Side-chain replacements in a minibinder against a CENP-V/GFA domain protein

The target is a CENP-V/GFA domain-containing protein from Sphingomonadales.

Target sequence: MTTEHKEGGCLCGKVRYSVAWPPLTIVTCACANCQRHSGGAVSVIAVSKREDLDLRGDLRSYTDKGHTGGDVYREFCPNCGSAVITDTPTARANEIIFIKAGTLDETRDLEPSAHCWTGEGQKWMVYPEGAPTMIQQEDF

Starting binder sequence: GKLMKRVMRMMKKFKKDGKVNEEKSFKMMKRAMKMIKKDKEESEEEKARVIRMVIIFYISNYTKV

Computed backbone of the complex, before any changes:
């Protein structure tokens, strides 16, 4: 009857977490802010219920602005710089939280259900078939 | 299913009824989650699918995570 959990944390190990699996969804985000914050082509995001995440250690927060000008809290390990959590007021109010899924101990089986902001993505990037690609905010 | 269509229609109306902003994002998601919780006809699997779509819609239209 035990709910499955996955473990993760920052590069240096000072921040560790356990999260109930599966999350509500997994997406990629290719927006320019994600590229800059991650230093990579995309962020892979596990979207979880806030209550499903058990995190230990200290994260520092940088307050960024989202597409609509709302706050985006980008939480990272102050020792090694790993981006671990993204949070927003809307996410808090609806009891969800965003985990940078690249910080999971095992990442090879991650299967995003959607690819967001691909219109800002690097042109060489090819996304697997079977999941919606959201070129920009108008693709709904 | 019917729940997905109702929720998607509602979210698209929020987007069309004015400039997209954080207050609209907050209200839209709360309403969507309330519609899903109150629904008595759809399976838990379909409700999970609708929740997933709500989250994707939010990320795609209101924030960059």
């Amino acid at each position: 009857m035990t709910t499955e959990h996955k473990e993760g944390g920052c590069l240096c190990g000072k921040v560790r977490y356990s999260v109930a699996w599966p999350p509500l969804t997994i997406v990629t985000c290719a927006c320019a802010n994600c590229q800059r914050h991650s230093g990579g082509a995309v962020s892979v995001i596990a979207v979880s219920k806030r209550e499903d995440l058990d995190l230990r250690g200290d994260l520092r927060s940088y307050t960024d602005k989202g597409h609509t000008g709302g706050d985006v809290y980008r939480e990272f390990c102050p020792n090694c710089g790993s981006a671990v959590i993204t949070d927003t007021p809307t996410a808090r109010a609806n009891e969800i939280i965003f985990i940078k899924a690249g910080t999971l101990d095992e990442t090879r089986d991650l299967e995003p259900s959607a690819h967001c902001w691909t219109g800002e993505g690097q042109k060489w990037m090819v996304y697997p078939e079977g999941a919606p690609t959201m070129i920009q905010q108008e693709d709904f | 299913g019917k729940l997905m269509k109702r929720v998607m229609r509602m979210m698209k109306k929020f987007k069309k009824d004015g400039k997209v902003n954080e207050e609209k994002s907050f209200k839209m998601m709360k309403r969507a989650m309330k519609m899903i919780k109150k629904d008595k006809e759809e399976s838990e699997e379909e409700k999970a699918r609708v929740i997933r779509m709500v989250i994707i819609f939010y990320i795609s239209n209101y924030t960059k995570v």

All structures here are computer models, and effects on binding are predicted from them rather than measured.

1. Changing binder asparagine 21 to serine leaves predicted binding about the same. Both small polar residues only graze target Thr68 from a binder loop, so there seems to be little to gain or lose. The starting design remains the baseline, the best design so far, on which the next mutant is built.

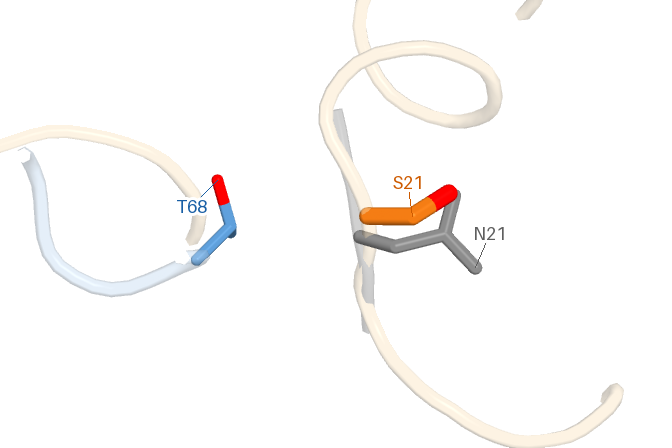
Asparagine 21 to serine beside target Thr68, with the old side chain gray, the new one orange and the target blue. Only one of the repeated predictions is pictured each time, with dashes for its possible hydrogen bonds; the discussion ignores those that don't recur across predictions.

2. The replacement of lysine 12 to isoleucine, in the binder's first helix, is neutral for the modelled interface. Lysine lies against target Phe140, whereas the shorter, branched isoleucine finds no steady partner. That contact appears dispensable, and the baseline stays.

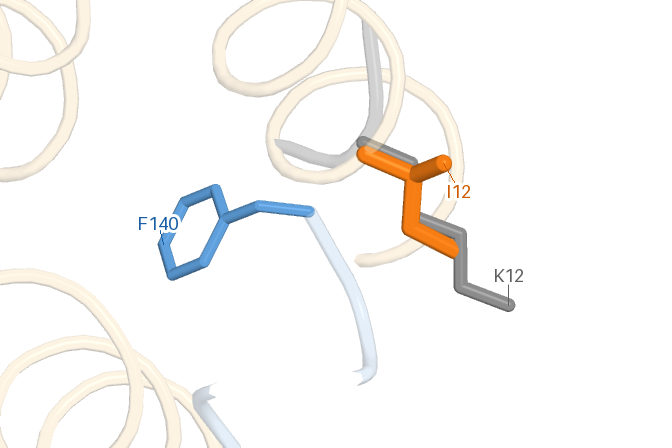
Lysine 12 to isoleucine, with target Phe140.

3. This mutant combines methionine 29 to phenylalanine with valine 65 to leucine, and the modelled interface improves. In the second helix, Phe29 keeps methionine's contacts with target Thr90 and Asn94 and also reaches Ile96. At the binder's tail, Leu65 meets target Ile45, Thr86 and Phe98 as valine does, though a backbone hydrogen bond to Thr86 disappears. Fuller hydrophobic packing may explain the gain, but neither replacement can be credited alone. Both enter the baseline.

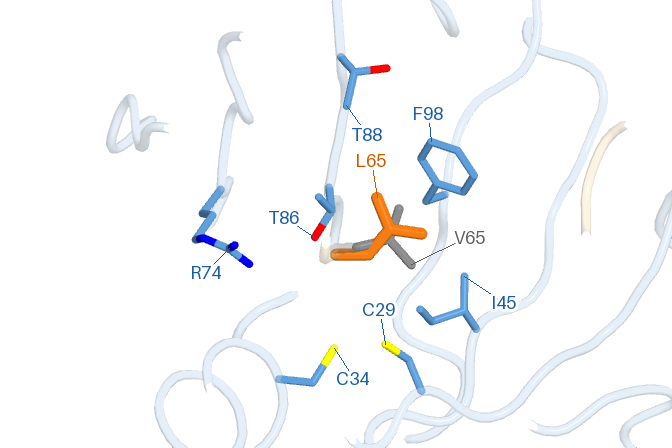
Valine 65 to leucine among target Ile45, Arg74, Thr86 and Phe98.

4. Taking methionine 8 to isoleucine makes little difference to predicted binding. Methionine rests on target Phe140, which isoleucine hardly reaches. Nearby in the first helix, binder Lys12 gains a hydrogen bond to the Phe140 backbone, which may compensate. The baseline is kept.

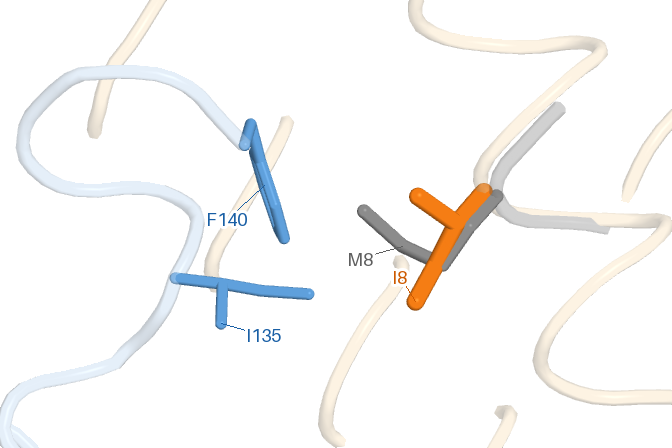
Methionine 8 to isoleucine, with target Ile135 and Phe140.

5. With glutamate 22 to tryptophan and methionine 53 to glutamine, the modelled interface holds level. Trp22 gives up glutamate's hydrogen bonds to target Thr90, but lies over Gly69 and Gly70 and bonds backbone to backbone with Thr68. Gln53, in the binder's third helix, loses methionine's contact with target Phe140. Gains and losses may cancel, and neither replacement is adopted.

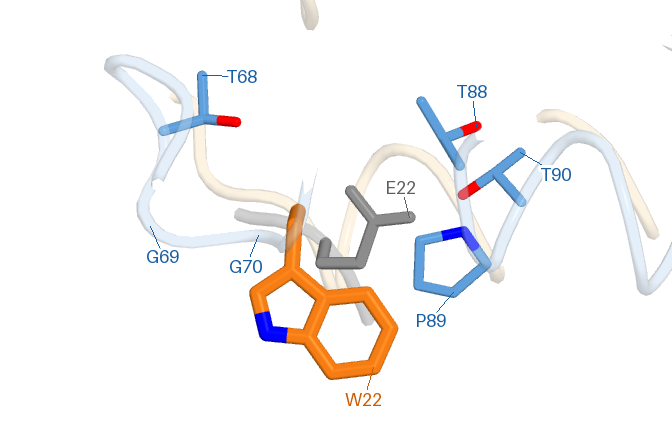
Glutamate 22 to tryptophan near target Thr68, Gly69, Gly70 and Thr90.

6. Changing leucine 65 to tyrosine is predicted to impair binding severely. Tyrosine retains leucine's partners and adds target Thr88, but binder Glu22 and Ser25 each lose a hydrogen bond to target Thr90. The larger ring and its hydroxyl may fit this site only by shifting the rest of the binder. Leu65 stays.

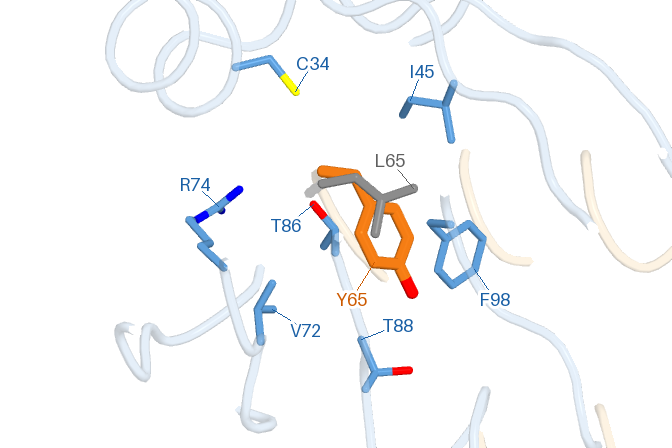
Leucine 65 to tyrosine among target Ile45, Thr86, Thr88 and Phe98.

7. On going from serine 60 to tryptophan, the modelled interface deteriorates sharply. Serine, in the third helix, just brushes target Cys116, Trp117 and Met134, while tryptophan presses against Cys116, Gln137 and Phe140. More contact need not mean a better fit: the ring is probably too bulky for the space. The baseline keeps serine.

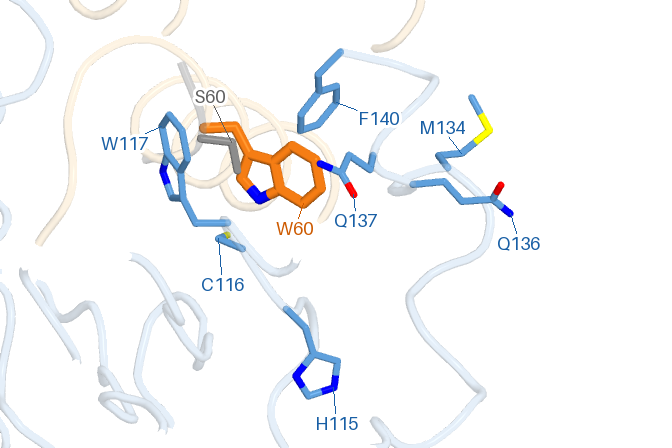
Serine 60 to tryptophan, with target Cys116, Trp117, Gln137 and Phe140.

8. Pairing isoleucine 56 to tyrosine with tyrosine 58 to serine, both in the third helix, greatly impairs predicted binding. Tyr56 extends beyond target Ala114 and Met134 to Cys116 and Pro132, and hydrogen bonds to Glu138. Ser58, however, loses tyrosine's hydrogen bond to target Thr88 and its packing against Thr90 and Phe98. That loss is a plausible cause, though the pair does not isolate it. Both are discarded.

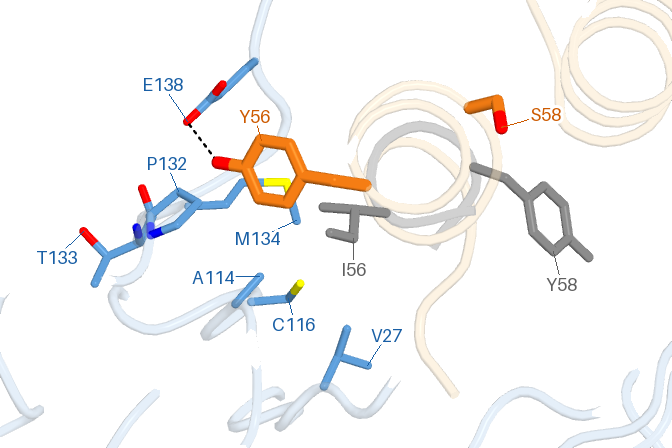
Isoleucine 56 to tyrosine and tyrosine 58 to serine, with target Ala114, Cys116, Met134 and Glu138.

9. Predicted binding is essentially unchanged by lysine 12 to arginine. In the current baseline Lys12 has no steady target contact, and arginine, with the same charge, settles against target Phe140. This contact again seems to matter little, and lysine is retained.

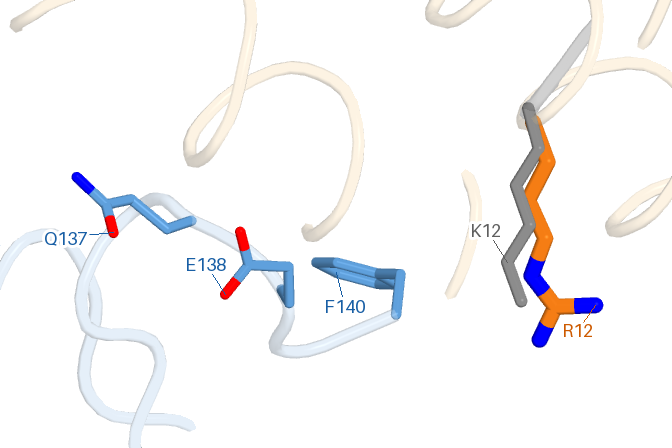
Lysine 12 to arginine near target Gln137, Glu138 and Phe140.

10. This mutant takes phenylalanine 29 to leucine and isoleucine 59 to valine, and the modelled interface deteriorates. Leu29 no longer reaches target Ile96. Val59 keeps its contact with target Cys116 and its backbone hydrogen bond to Trp117, but falls short of Phe98. Each smaller side chain gives up a hydrophobic partner, so either could be responsible. The baseline stands.

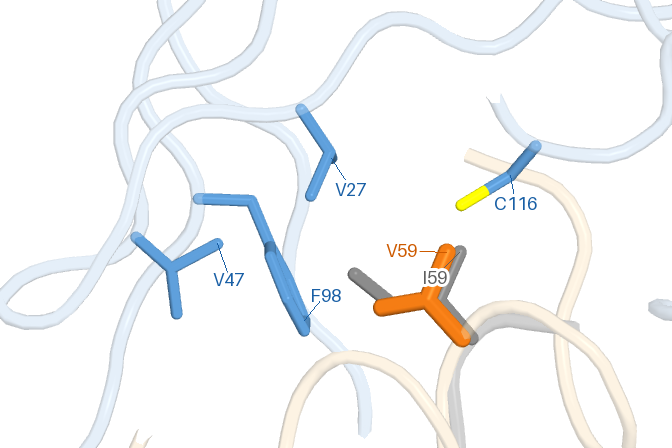
Isoleucine 59 to valine among target Val27, Val47, Phe98 and Cys116.

11. The replacement of phenylalanine 26 to asparagine is predicted to improve binding. Phenylalanine, in the second helix, touches target Ala93 and makes a backbone hydrogen bond to Thr90. Asparagine instead hydrogen bonds to target Asn94, and binder Lys30 gains a bond to the backbone of target Ala93. This polar patch apparently suits an amide better than a large nonpolar ring. Asn26 joins the baseline.

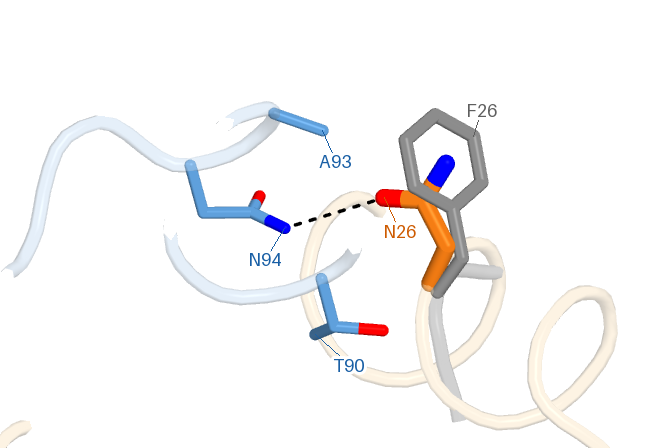
Phenylalanine 26 to asparagine, with target Thr90, Ala93 and Asn94.

12. Together, asparagine 61 to tyrosine and lysine 64 to aspartate have no clear effect on predicted binding. Tyr61 leans on target Gln136 and Gln137, where asparagine makes only glancing contact. Asp64 loses lysine's salt bridge to target Glu120 and its contact with Trp117, but forms a salt bridge to Arg74 and hydrogen bonds to Asn33 and His67. Either charge can thus find a partner here. Neither replacement is carried forward.

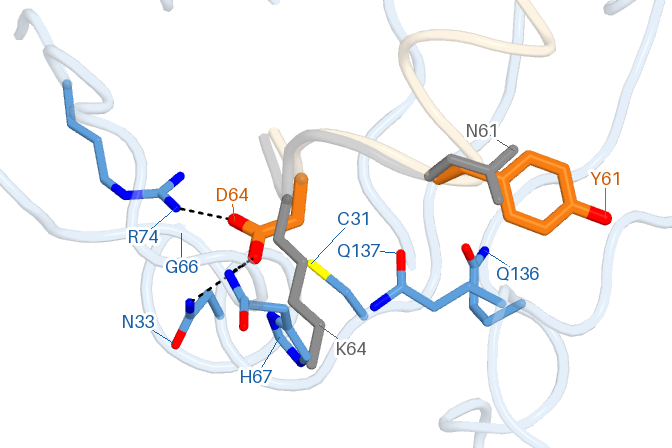
Lysine 64 to aspartate and asparagine 61 to tyrosine, with target Asn33, His67, Arg74, Gln136 and Gln137.

13. With serine 25 to valine and threonine 63 to methionine, the modelled interface improves. Val25 gives up serine's hydrogen bond to target Thr90, while binder Glu22 gains one to target Thr68. In the tail, Met63 preserves the backbone bond to target Trp117 and stretches to Val72 and Thr88. Its long, flexible side chain may fill space that threonine leaves empty, although its effect is not separated from that of Val25. This mutant becomes the baseline.

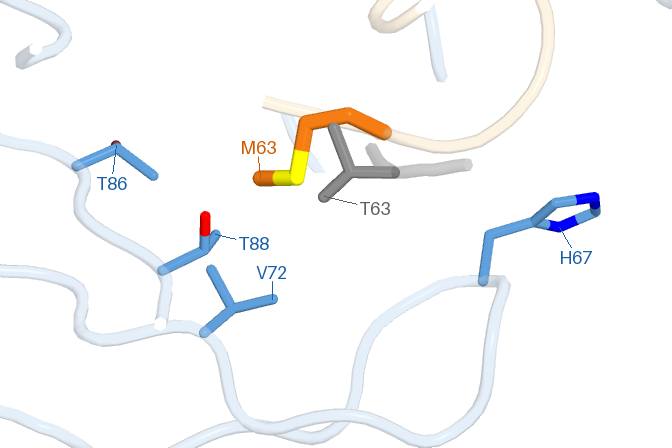
Threonine 63 to methionine among target His67, Val72, Thr86 and Thr88.

14. Combining isoleucine 59 to tryptophan with serine 60 to tyrosine is predicted to impair binding heavily. Trp59 adds target Val27, Cys29 and Ile45 to isoleucine's partners, and Tyr60 spreads from target Met134 to residues including Cys116, Gln136 and Phe140. Binder positions 59 and 63 lose their backbone hydrogen bonds to target Trp117, although Tyr60 gains one. Two adjacent rings probably force the helix end out of place, and the baseline is retained.

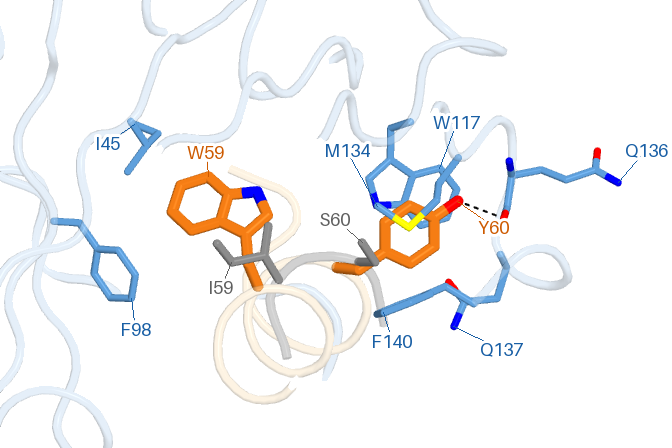
Serine 60 to tyrosine and isoleucine 59 to tryptophan, with target Ile45, Phe98, Trp117 and Met134.

15. After phenylalanine 57 to tryptophan and lysine 64 to serine, the modelled interface deteriorates. Either ring at binder position 57 meets target Phe140. Ser64 hydrogen bonds to target Asn33 but lacks the Glu120 salt bridge, and binder Ile59 and Met63 lose their backbone bonds to target Trp117. Unlike aspartate, serine offers no substitute salt bridge, which may explain the decline, though Trp57 could contribute. Neither is kept.

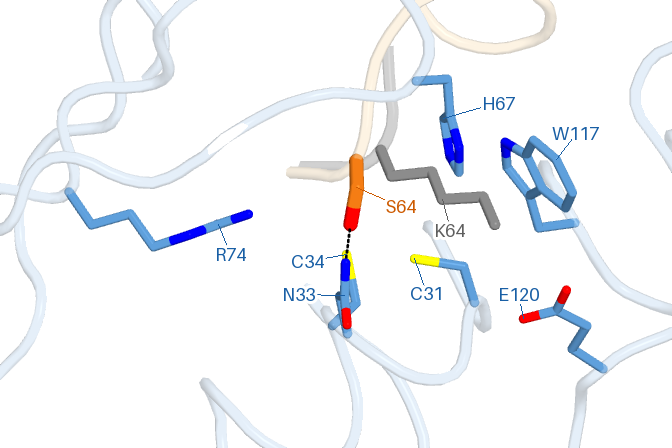
Lysine 64 to serine near target Asn33, Arg74, Trp117 and Glu120.

16. A mutant carrying tyrosine 58 to threonine and serine 60 to leucine shows a large deterioration of the modelled interface. Thr58 holds none of tyrosine's contacts with target Thr88, Thr90 and Phe98. Leu60 meets target Val27 and Cys116, whereas serine sits against Met134. Both the missing ring and the added bulk echo earlier setbacks, and either may be the cause. The baseline is unchanged.

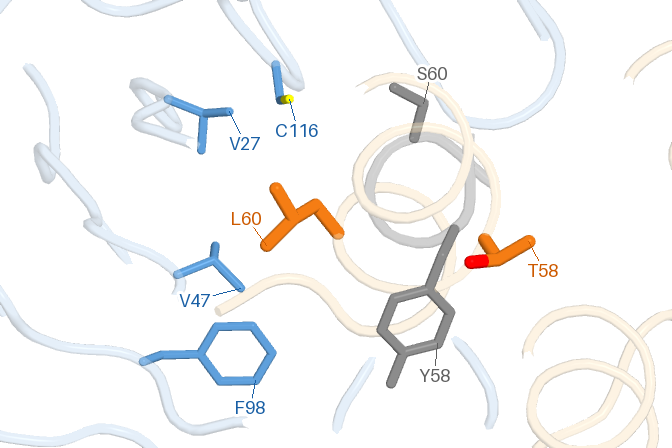
Serine 60 to leucine and tyrosine 58 to threonine, with the old binder laid onto the new pose, near target Val27, Val47, Phe98 and Cys116.

The best design overall is mutant 13, which carries Val25, Asn26, Phe29, Met63 and Leu65. Its interface is modelled with confidence, and it is predicted to bind far better than the starting design.

Final binder sequence: GKLMKRVMRMMKKFKKDGKVNEEKVNKMFKRAMKMIKKDKEESEEEKARVIRMVIIFYISNYMKL

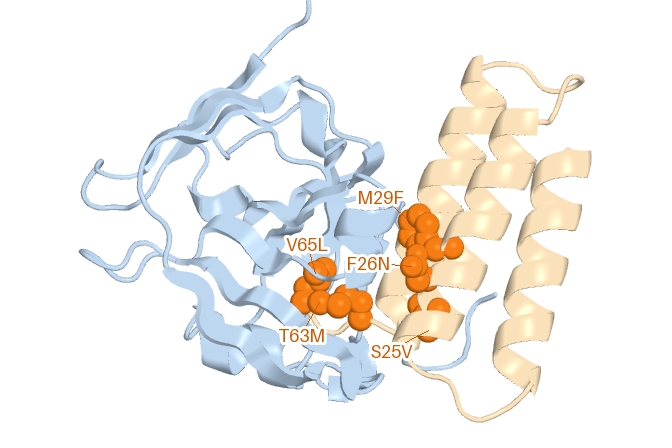
The final complex, with the target pale blue, the binder pale orange and the side chains that differ from the start as orange spheres.

For this target, the predictions favor an interface carried by the binder's third helix and tail. Binder Tyr58, Ile59 and Leu65 gather around target Phe98, with the tyrosine also hydrogen bonding to target Thr88. The preferred tail has a long nonpolar side chain at 63, a charged one able to form a salt bridge at 64, and backbone hydrogen bonds to target Trp117, Arg74 and Lys100. On the binder's second helix, the models favor a small polar residue at 26 and an aromatic one at 29 that reaches target Ile96.

The binder's first helix tolerates the replacements tried near target Phe140 but gains nothing from them. The predictions argue against tyrosine at binder position 65 and bulk at 60. On the less direct evidence of paired replacements, they also disfavor small residues at 58, valine or tryptophan at 59, and serine at 64.